# Reading a nanobody's interface with BcpO, swap by swap

One proline dominates this site: a rigid, greasy residue in a loop of the target, touched by three separate side chains of the starting binder. The target was CDI system lipoprotein BcpO from Burkholderiaceae, and the binder was a nanobody. Every complex described here was modeled, and every binding outcome was a prediction drawn from such models, not a measurement.

Target, BcpO: MRNRLKQRCVVLALFALLAACQNVPPNAPPMPPPKPEMQPVLPNTFWVMGYWRWSGTQWTWIPGHLAPKP

Starting nanobody: QVQLQESGGGLVQAGGSLRLSCAASERLSSILVVGWFRQAPGREREFLAQIIIDDGSTYYAESVKDRTTISRDNAKNTVYLEMNNLNADDTGIYFCAAVLPRPDDRPRGFEYWGQGTQVTVSS

Predicted complex (target, then binder):
Amino acid sequence: MRNRLKQRCVVLALFALLAACQNVPPNAPPMPPPKPEMQPVLPNTFWVMGYWRWSGTQWTWIPGHLAPKP
Amino acid sequence: QVQLQESGGGLVQAGGSLRLSCAASERLSSILVVGWFRQAPGREREFLAQIIIDDGSTYYAESVKDRTTISRDNAKNTVYLEMNNLNADDTGIYFCAAVLPRPDDRPRGFEYWGQGTQVTVSS
């Protein structure tokens, strides 16, 4: 029986409704819950939430960041 | 990269004041924002105050703004937190944290943290 890598799309939070598709093996551990993030208060910015990315061997947290408001 | 070291914690009488220091391993001018947080046992880490290093702008949590001051001394690469009128609810570990600039102009938030300093308020 051939093992197939399945592409999983991750739906980001409400303010960034982006689908992020990743090659995650079928036997990978479950994606952990999102980490709490501490953001500064800066004028004319909004927060882009962090997310989990599959590194090829483990889940890696990609921290969120501040972006300028449109 | 920056390393942060808090100092000035310890035992404080209720009604008293504290002054904490956050020493940075780099010049403050290379840091965007320094913030102070605290954490009581069994509770989530709580924002207290921040200072934007470039222009000196400050921002305080509403719960503490009437008795709290954040300041800096660029010559000493140090940021300070002063808090007056302490009570038992102010007991906890106090942390400073930093936001650094990134080449892509996308700060990642408070990414660099000190080890914390214990503050204990007694009656």

Residues are numbered sequentially along each chain. The proline is the target's Pro40, part of a loop running from Met38 to Pro43. In the starting model, the binder's Val33 (CDR1), Val99 and Phe110 (both CDR3) all packed against it. Phe110 also covered the target's Met38 and Gln39, and its backbone hydrogen-bonded with that of Met38. Framework residues Phe37 and Trp113 added to the cover on Met38.

In CDR2, Gln50 and Tyr59 lay on the target's Val41 and Ile52 on its Leu42, with the Gln50 side chain also hydrogen-bonding to the backbone of Val41. Further along CDR3, Arg106 rested on the target's His65, and the backbone of Pro107 paired with that of Leu66. This starting design was the first template.

## R108G

Relative to the template, the R108G mutant probably bound much worse. Arg108, in CDR3, had only grazed the target's Trp47, Pro63, Gly64 and His65. Glycine removed that side chain entirely, and the model no longer settled on a trustworthy placement. So little contact was at stake that the contacts don't explain so large a drop. The template stayed as it was.

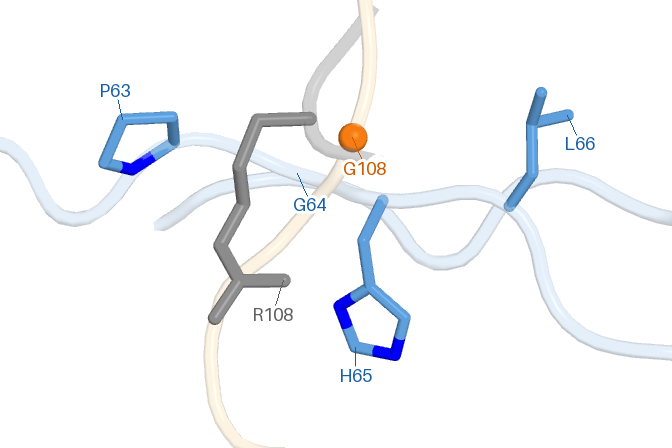
R108G laid onto the template's pose, with the old side chain in gray, the new residue in orange and the target's Pro63, Gly64, His65 and Leu66 in blue. These views use one predicted model apiece and draw its polar contacts as dashes; the text follows the consensus of the predictions, so the two can differ.

## P107V

The sequence containing P107V was predicted to bind the target more loosely. Pro107 had met the target through its backbone, paired with that of Leu66. Valine is also hydrophobic and should tolerate a greasy neighbor, yet the mutant's placement was too uncertain to read any contacts from it. The cause stayed open, and the template was kept.

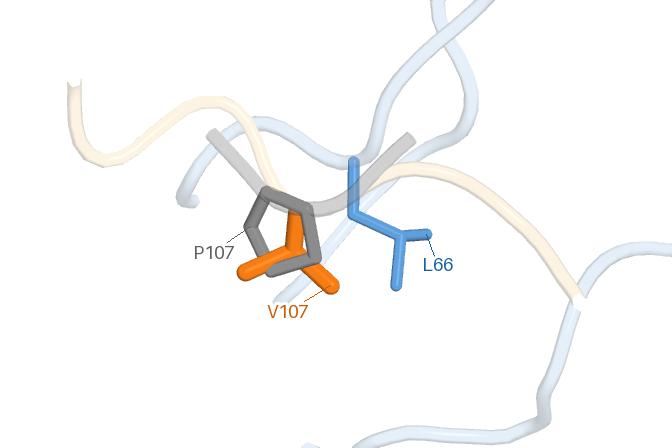
P107V beside the target's Leu66.

## V99I + F110R

Carrying V99I + F110R, the binder was predicted to bind far worse than the template. Val99 had packed on the target's Pro40, and Phe110 had covered Met38, Gln39 and Pro40. No dependable pose emerged for the mutant. A likely factor was the trade of a greasy aromatic ring for a charged arginine against a largely hydrophobic stretch, though the pair doesn't separate the two swaps. The template was unchanged.

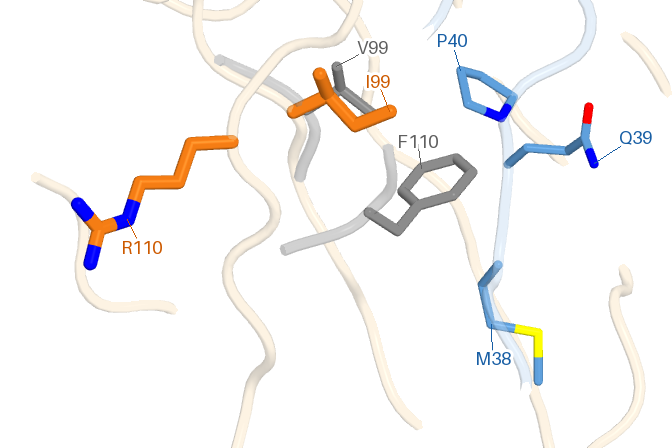
V99I + F110R laid onto the template's pose, near the target's Met38, Gln39 and Pro40.

## Y59V + R108W

It seems that Y59V + R108W, when placed in the template, was strongly unfavorable to predicted binding. Tyr59 had packed on the target's Val41, while Arg108 only skimmed the strand and loop around His65. The new contacts couldn't be read with confidence. Valine is smaller than tyrosine and may have left Val41 less covered, but the tryptophan could equally have been at fault. The template stood.

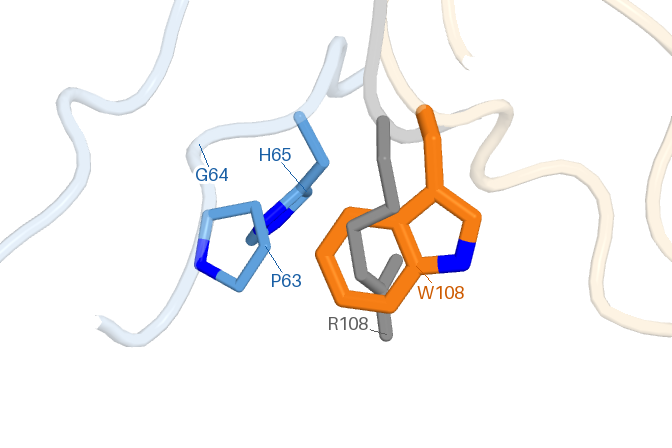
R108W, one of the two swaps, near the target's Pro63, Gly64 and His65.

## R106K + P107R

If I had to sum up the prediction for R106K + P107R in a word, it'd be worse, and by a wide margin. Arg106 had packed on the target's His65, and Pro107 had shared its backbone hydrogen bond with Leu66. Neither replacement could be placed reliably. Lysine kept the positive charge at 106, so the new charge at 107, next to greasy Leu66, may have been the costlier change. The template carried on.

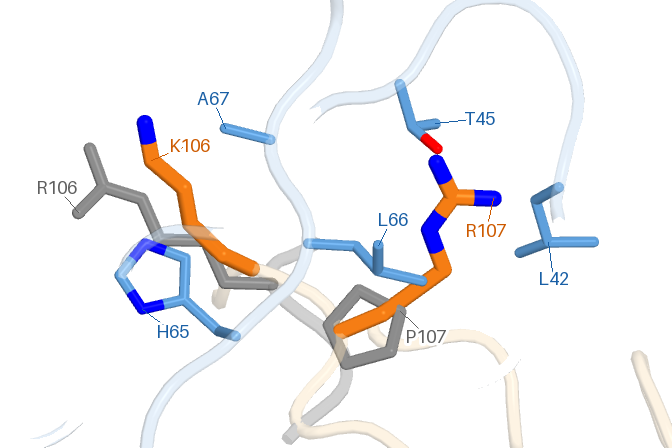
R106K + P107R near the target's Leu42, Thr45, His65, Leu66 and Ala67.

## Q50F

Relative to the template, the Q50F mutant probably bound much worse. Gln50 had done two jobs on the target's Val41: packing on it, and hydrogen-bonding to its backbone through the side chain. Phenylalanine is greasy enough to pack but has no side-chain group for that hydrogen bond, which probably hurt. The modeled pose wasn't reliable enough to show what replaced it. The template remained.

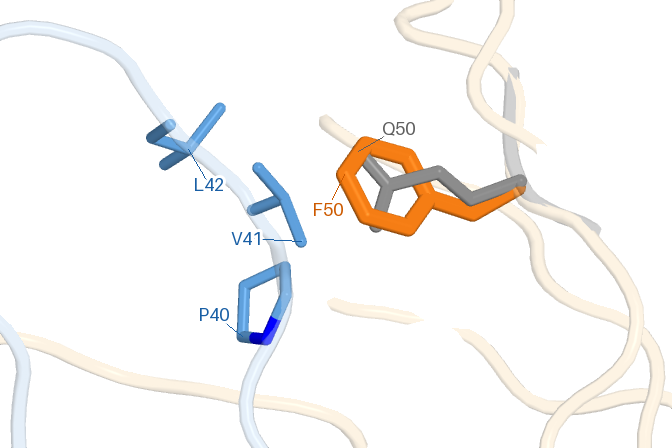
Q50F laid onto the template's pose, near the target's Pro40, Val41 and Leu42.

## V33I

The sequence containing V33I was predicted to bind the target much more loosely. Val33 had packed on the target's Pro40 and Leu42. Isoleucine is just as greasy and only slightly larger, so the extra bulk may have had no room here. With no firm placement for the mutant, that is only an inference. The template was retained.

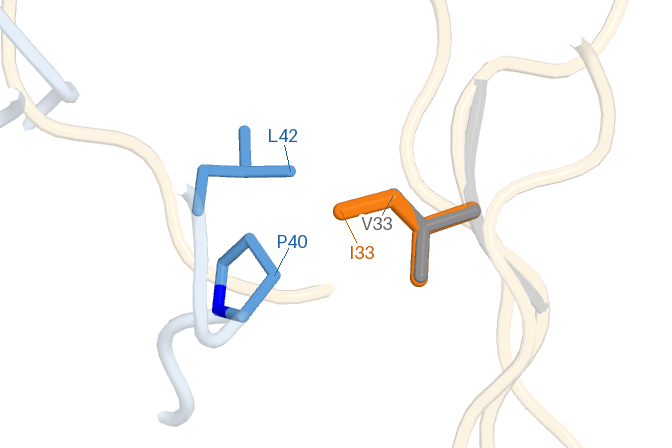
V33I laid onto the template's pose, near the target's Pro40 and Leu42.

## V99I + R108D

Carrying V99I + R108D, the binder was predicted to bind far worse than the template. Val99 had lain against the target's Pro40; Arg108 had made only glancing contact near His65. Aspartate reversed the charge at 108, while isoleucine added bulk at 99. The model gave no clear view of either, so the contacts don't say which mattered. The template didn't change.

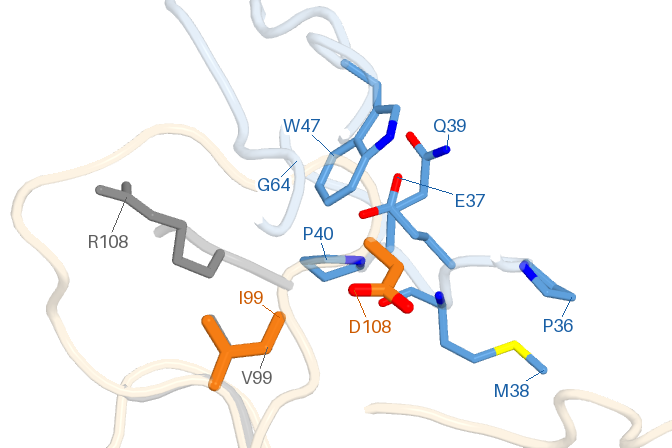
V99I + R108D laid onto the template's pose, near target residues including Met38, Pro40, Trp47 and Gly64.

## Q50L + Y59N

It seems that Q50L + Y59N, when placed in the template, was strongly unfavorable to predicted binding. Both original side chains had packed on the target's Val41, and Gln50 also hydrogen-bonded to its backbone. Leucine, like phenylalanine before it, can't make that bond, which may explain part of the loss. Asparagine also gave up tyrosine's aromatic ring. The pose was unreliable, and the template held.

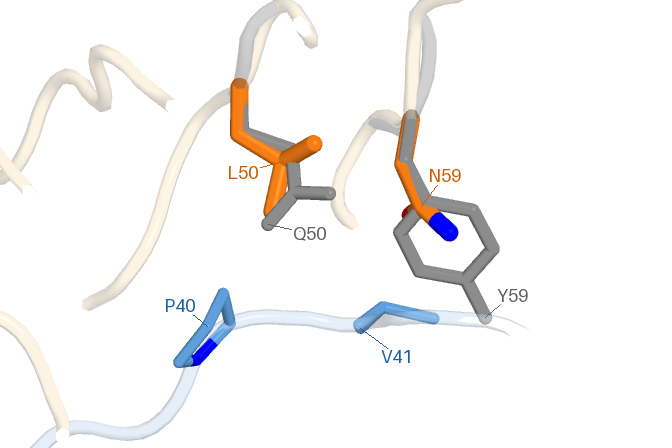
Q50L + Y59N laid onto the template's pose, near the target's Pro40 and Val41.

## I52V + R108Q

If I had to sum up the prediction for I52V + R108Q in a word, it'd be worse, again by a lot. Ile52 had packed on the target's Leu42, and Arg108 had barely reached its neighbors. Valine is a little smaller and may have covered Leu42 less well, but that seems a slim reason for a large drop. The uncertain pose offered no better one. The template stayed.

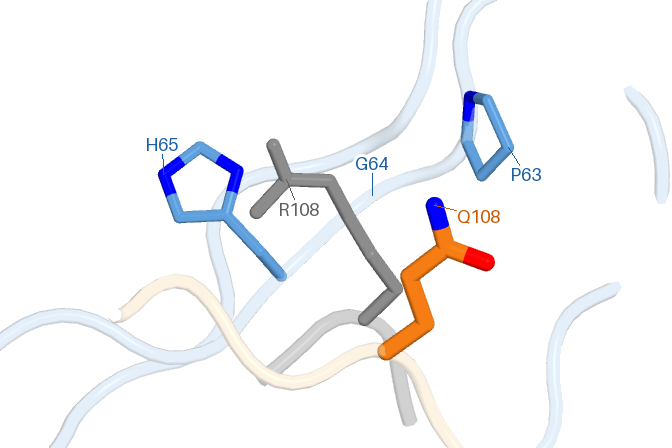
R108Q, one of the two swaps, near the target's Pro63, Gly64 and His65.

## R106L

Relative to the template, the R106L mutant probably bound much worse. Arg106 had packed along the target's His65. Leucine is shorter, uncharged and unable to hydrogen-bond through its side chain, so it was probably a poorer partner for a polar histidine. No trustworthy pose showed where it went. The template was kept.

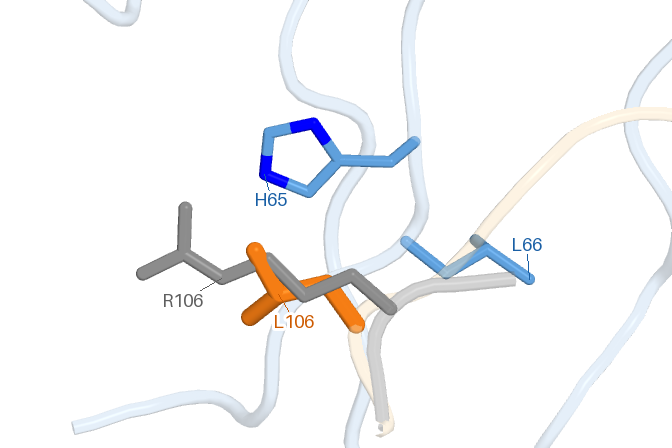
R106L laid onto the template's pose, near the target's His65 and Leu66.

## P107V + E111N

The sequence containing P107V + E111N was predicted to bind the target more tightly, and it became the new template. Val107 kept the backbone hydrogen bond with the target's Leu66 and packed on Leu42 and Leu66, a greasy side chain against greasy neighbors. Residue 111 had no steady target contact before or after. Yet P107V alone had been predicted worse on the same starting design, so the asparagine made the difference between those two mutants, in a way the contacts don't reveal.

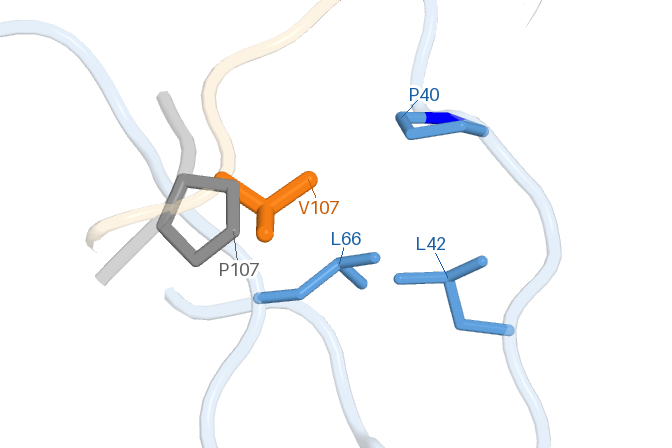
P107V, one of the two swaps, near the target's Pro40, Leu42 and Leu66.

## R108G in the new template

Carrying R108G, the binder was predicted to bind better than the template, and the swap was carried forward. Arg108 had now been packing on the target's Pro63. Gly108 only grazed Pro40, Trp47, Gly64 and His65, but the binder's Arg102 gained a side-chain hydrogen bond to the backbone of Gly64. The smaller residue may have made room for it. The same swap had looked much worse in the starting design, so its value depended on its surroundings.

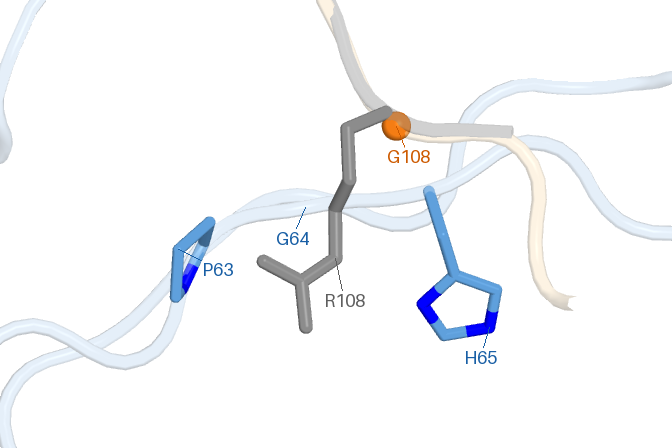
R108G in the new template, near the target's Pro63, Gly64 and His65.

## R102H + G108N

It seems that R102H + G108N, when placed in the template, was strongly unfavorable to predicted binding. Arg102 had been hydrogen-bonding to the backbone of the target's Gly64; His102 lost that bond and found no steady contact in its place, a plausible cost. Asn108 still only brushed Pro40, Gly64 and His65. The two swaps can't be separated, and the template stood.

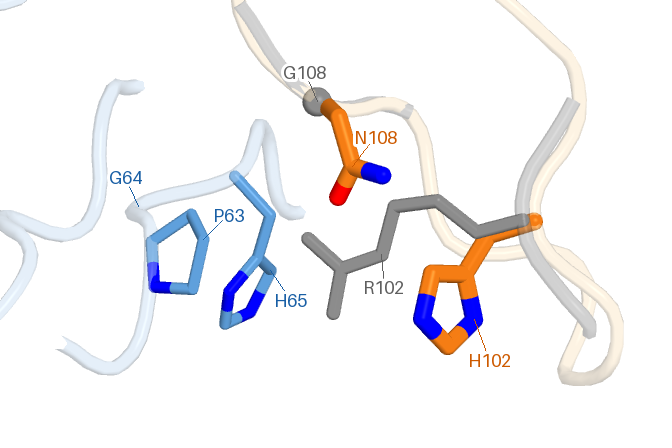
R102H + G108N near the target's Pro63, Gly64 and His65.

## G109R

If I had to sum up the prediction for G109R in a word, it'd be worse, by a wide margin. Gly109 had only skimmed the target. Arg109 packed on Pro63 and hydrogen-bonded through its side chain to the backbone of Gly64, but the whole pose shifted. Ile52 gained Pro43 and the backbone of Gly108 paired with that of Leu66, while Val33 lost Pro40, Val107 lost Leu42 and Arg102 lost its bond to Gly64. A bulky side chain in glycine's place probably forced the move. The template was unchanged.

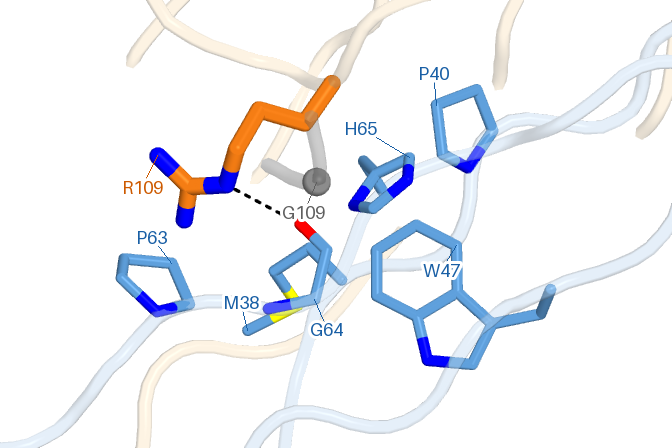
G109R near target residues including Met38, Trp47, Pro63 and Gly64.

## R102L + V107I

Relative to the template, the R102L + V107I mutant probably bound about the same, so the template was kept. Leu102 gave up the hydrogen bond to the target's Gly64 but packed on Pro63. Ile107 repeated valine's contacts with Leu42 and Leu66, including the backbone bond. Arg106 gained a hydrogen bond with His65. These gains may have offset the loss.

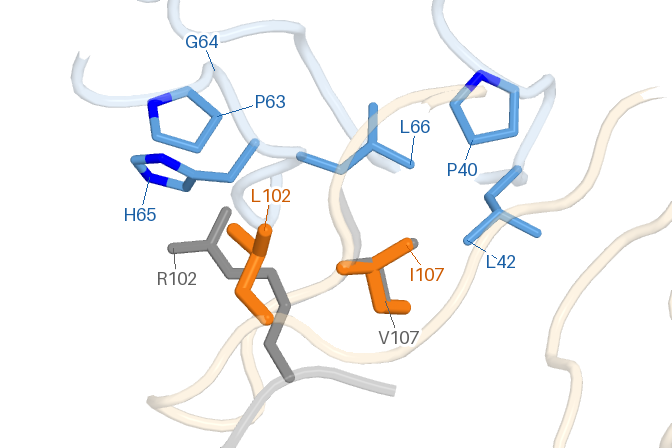
R102L + V107I near target residues including Leu42, Pro63, Gly64 and Leu66.

## The overall best design

The best design carried P107V + E111N + R108G and was predicted to bind far better than the starting nanobody, with moderate confidence in its modeled interface. Framework residue Arg45 now also packed on the target's Met38.

Final nanobody: QVQLQESGGGLVQAGGSLRLSCAASERLSSILVVGWFRQAPGREREFLAQIIIDDGSTYYAESVKDRTTISRDNAKNTVYLEMNNLNADDTGIYFCAAVLPRPDDRVGGFNYWGQGTQVTVSS

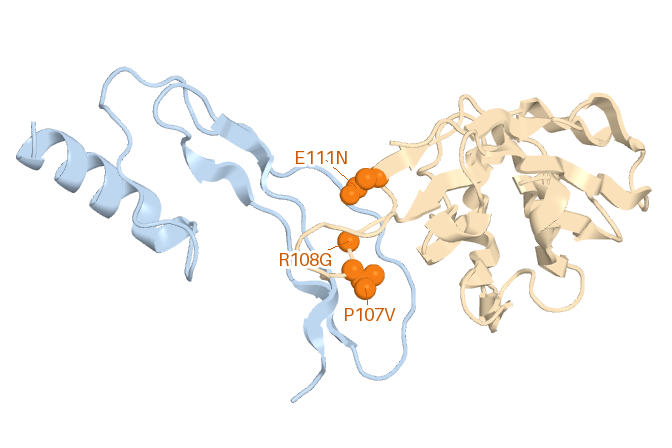
The whole final complex, with the target in pale blue, the binder in pale orange and the side chains that differ from the start as orange spheres.

## What this target wants from a binder

The predictions favored a snug, greasy cover over the target's Met38 to Leu42, with a few well-placed polar contacts. At 33, they favored valine; even isoleucine looked much worse. Valine at 99, isoleucine at 52 and the aromatics at 59 and 110 also held up, though their replacements were tried only in pairs. At 50, glutamine could both pack on Val41 and hydrogen-bond to its backbone; phenylalanine alone, and leucine in a pair, looked much worse.

Near His65, arginine at 106 was favored over leucine, and over lysine in a pair. Beside Leu42 and Leu66, position 107 suited valine when asparagine sat at 111, but not valine alone; isoleucine looked equivalent when paired with R102L. At 102, arginine and leucine both seemed workable, while histidine fell short in its pair.

Glycine at 108 was favored only once 107 and 111 had changed, and glycine at 109 was best left alone. The predictions warned against charge facing the greasy stretch, extra bulk in tight spots, and assuming that a swap's value carries over from one template to the next.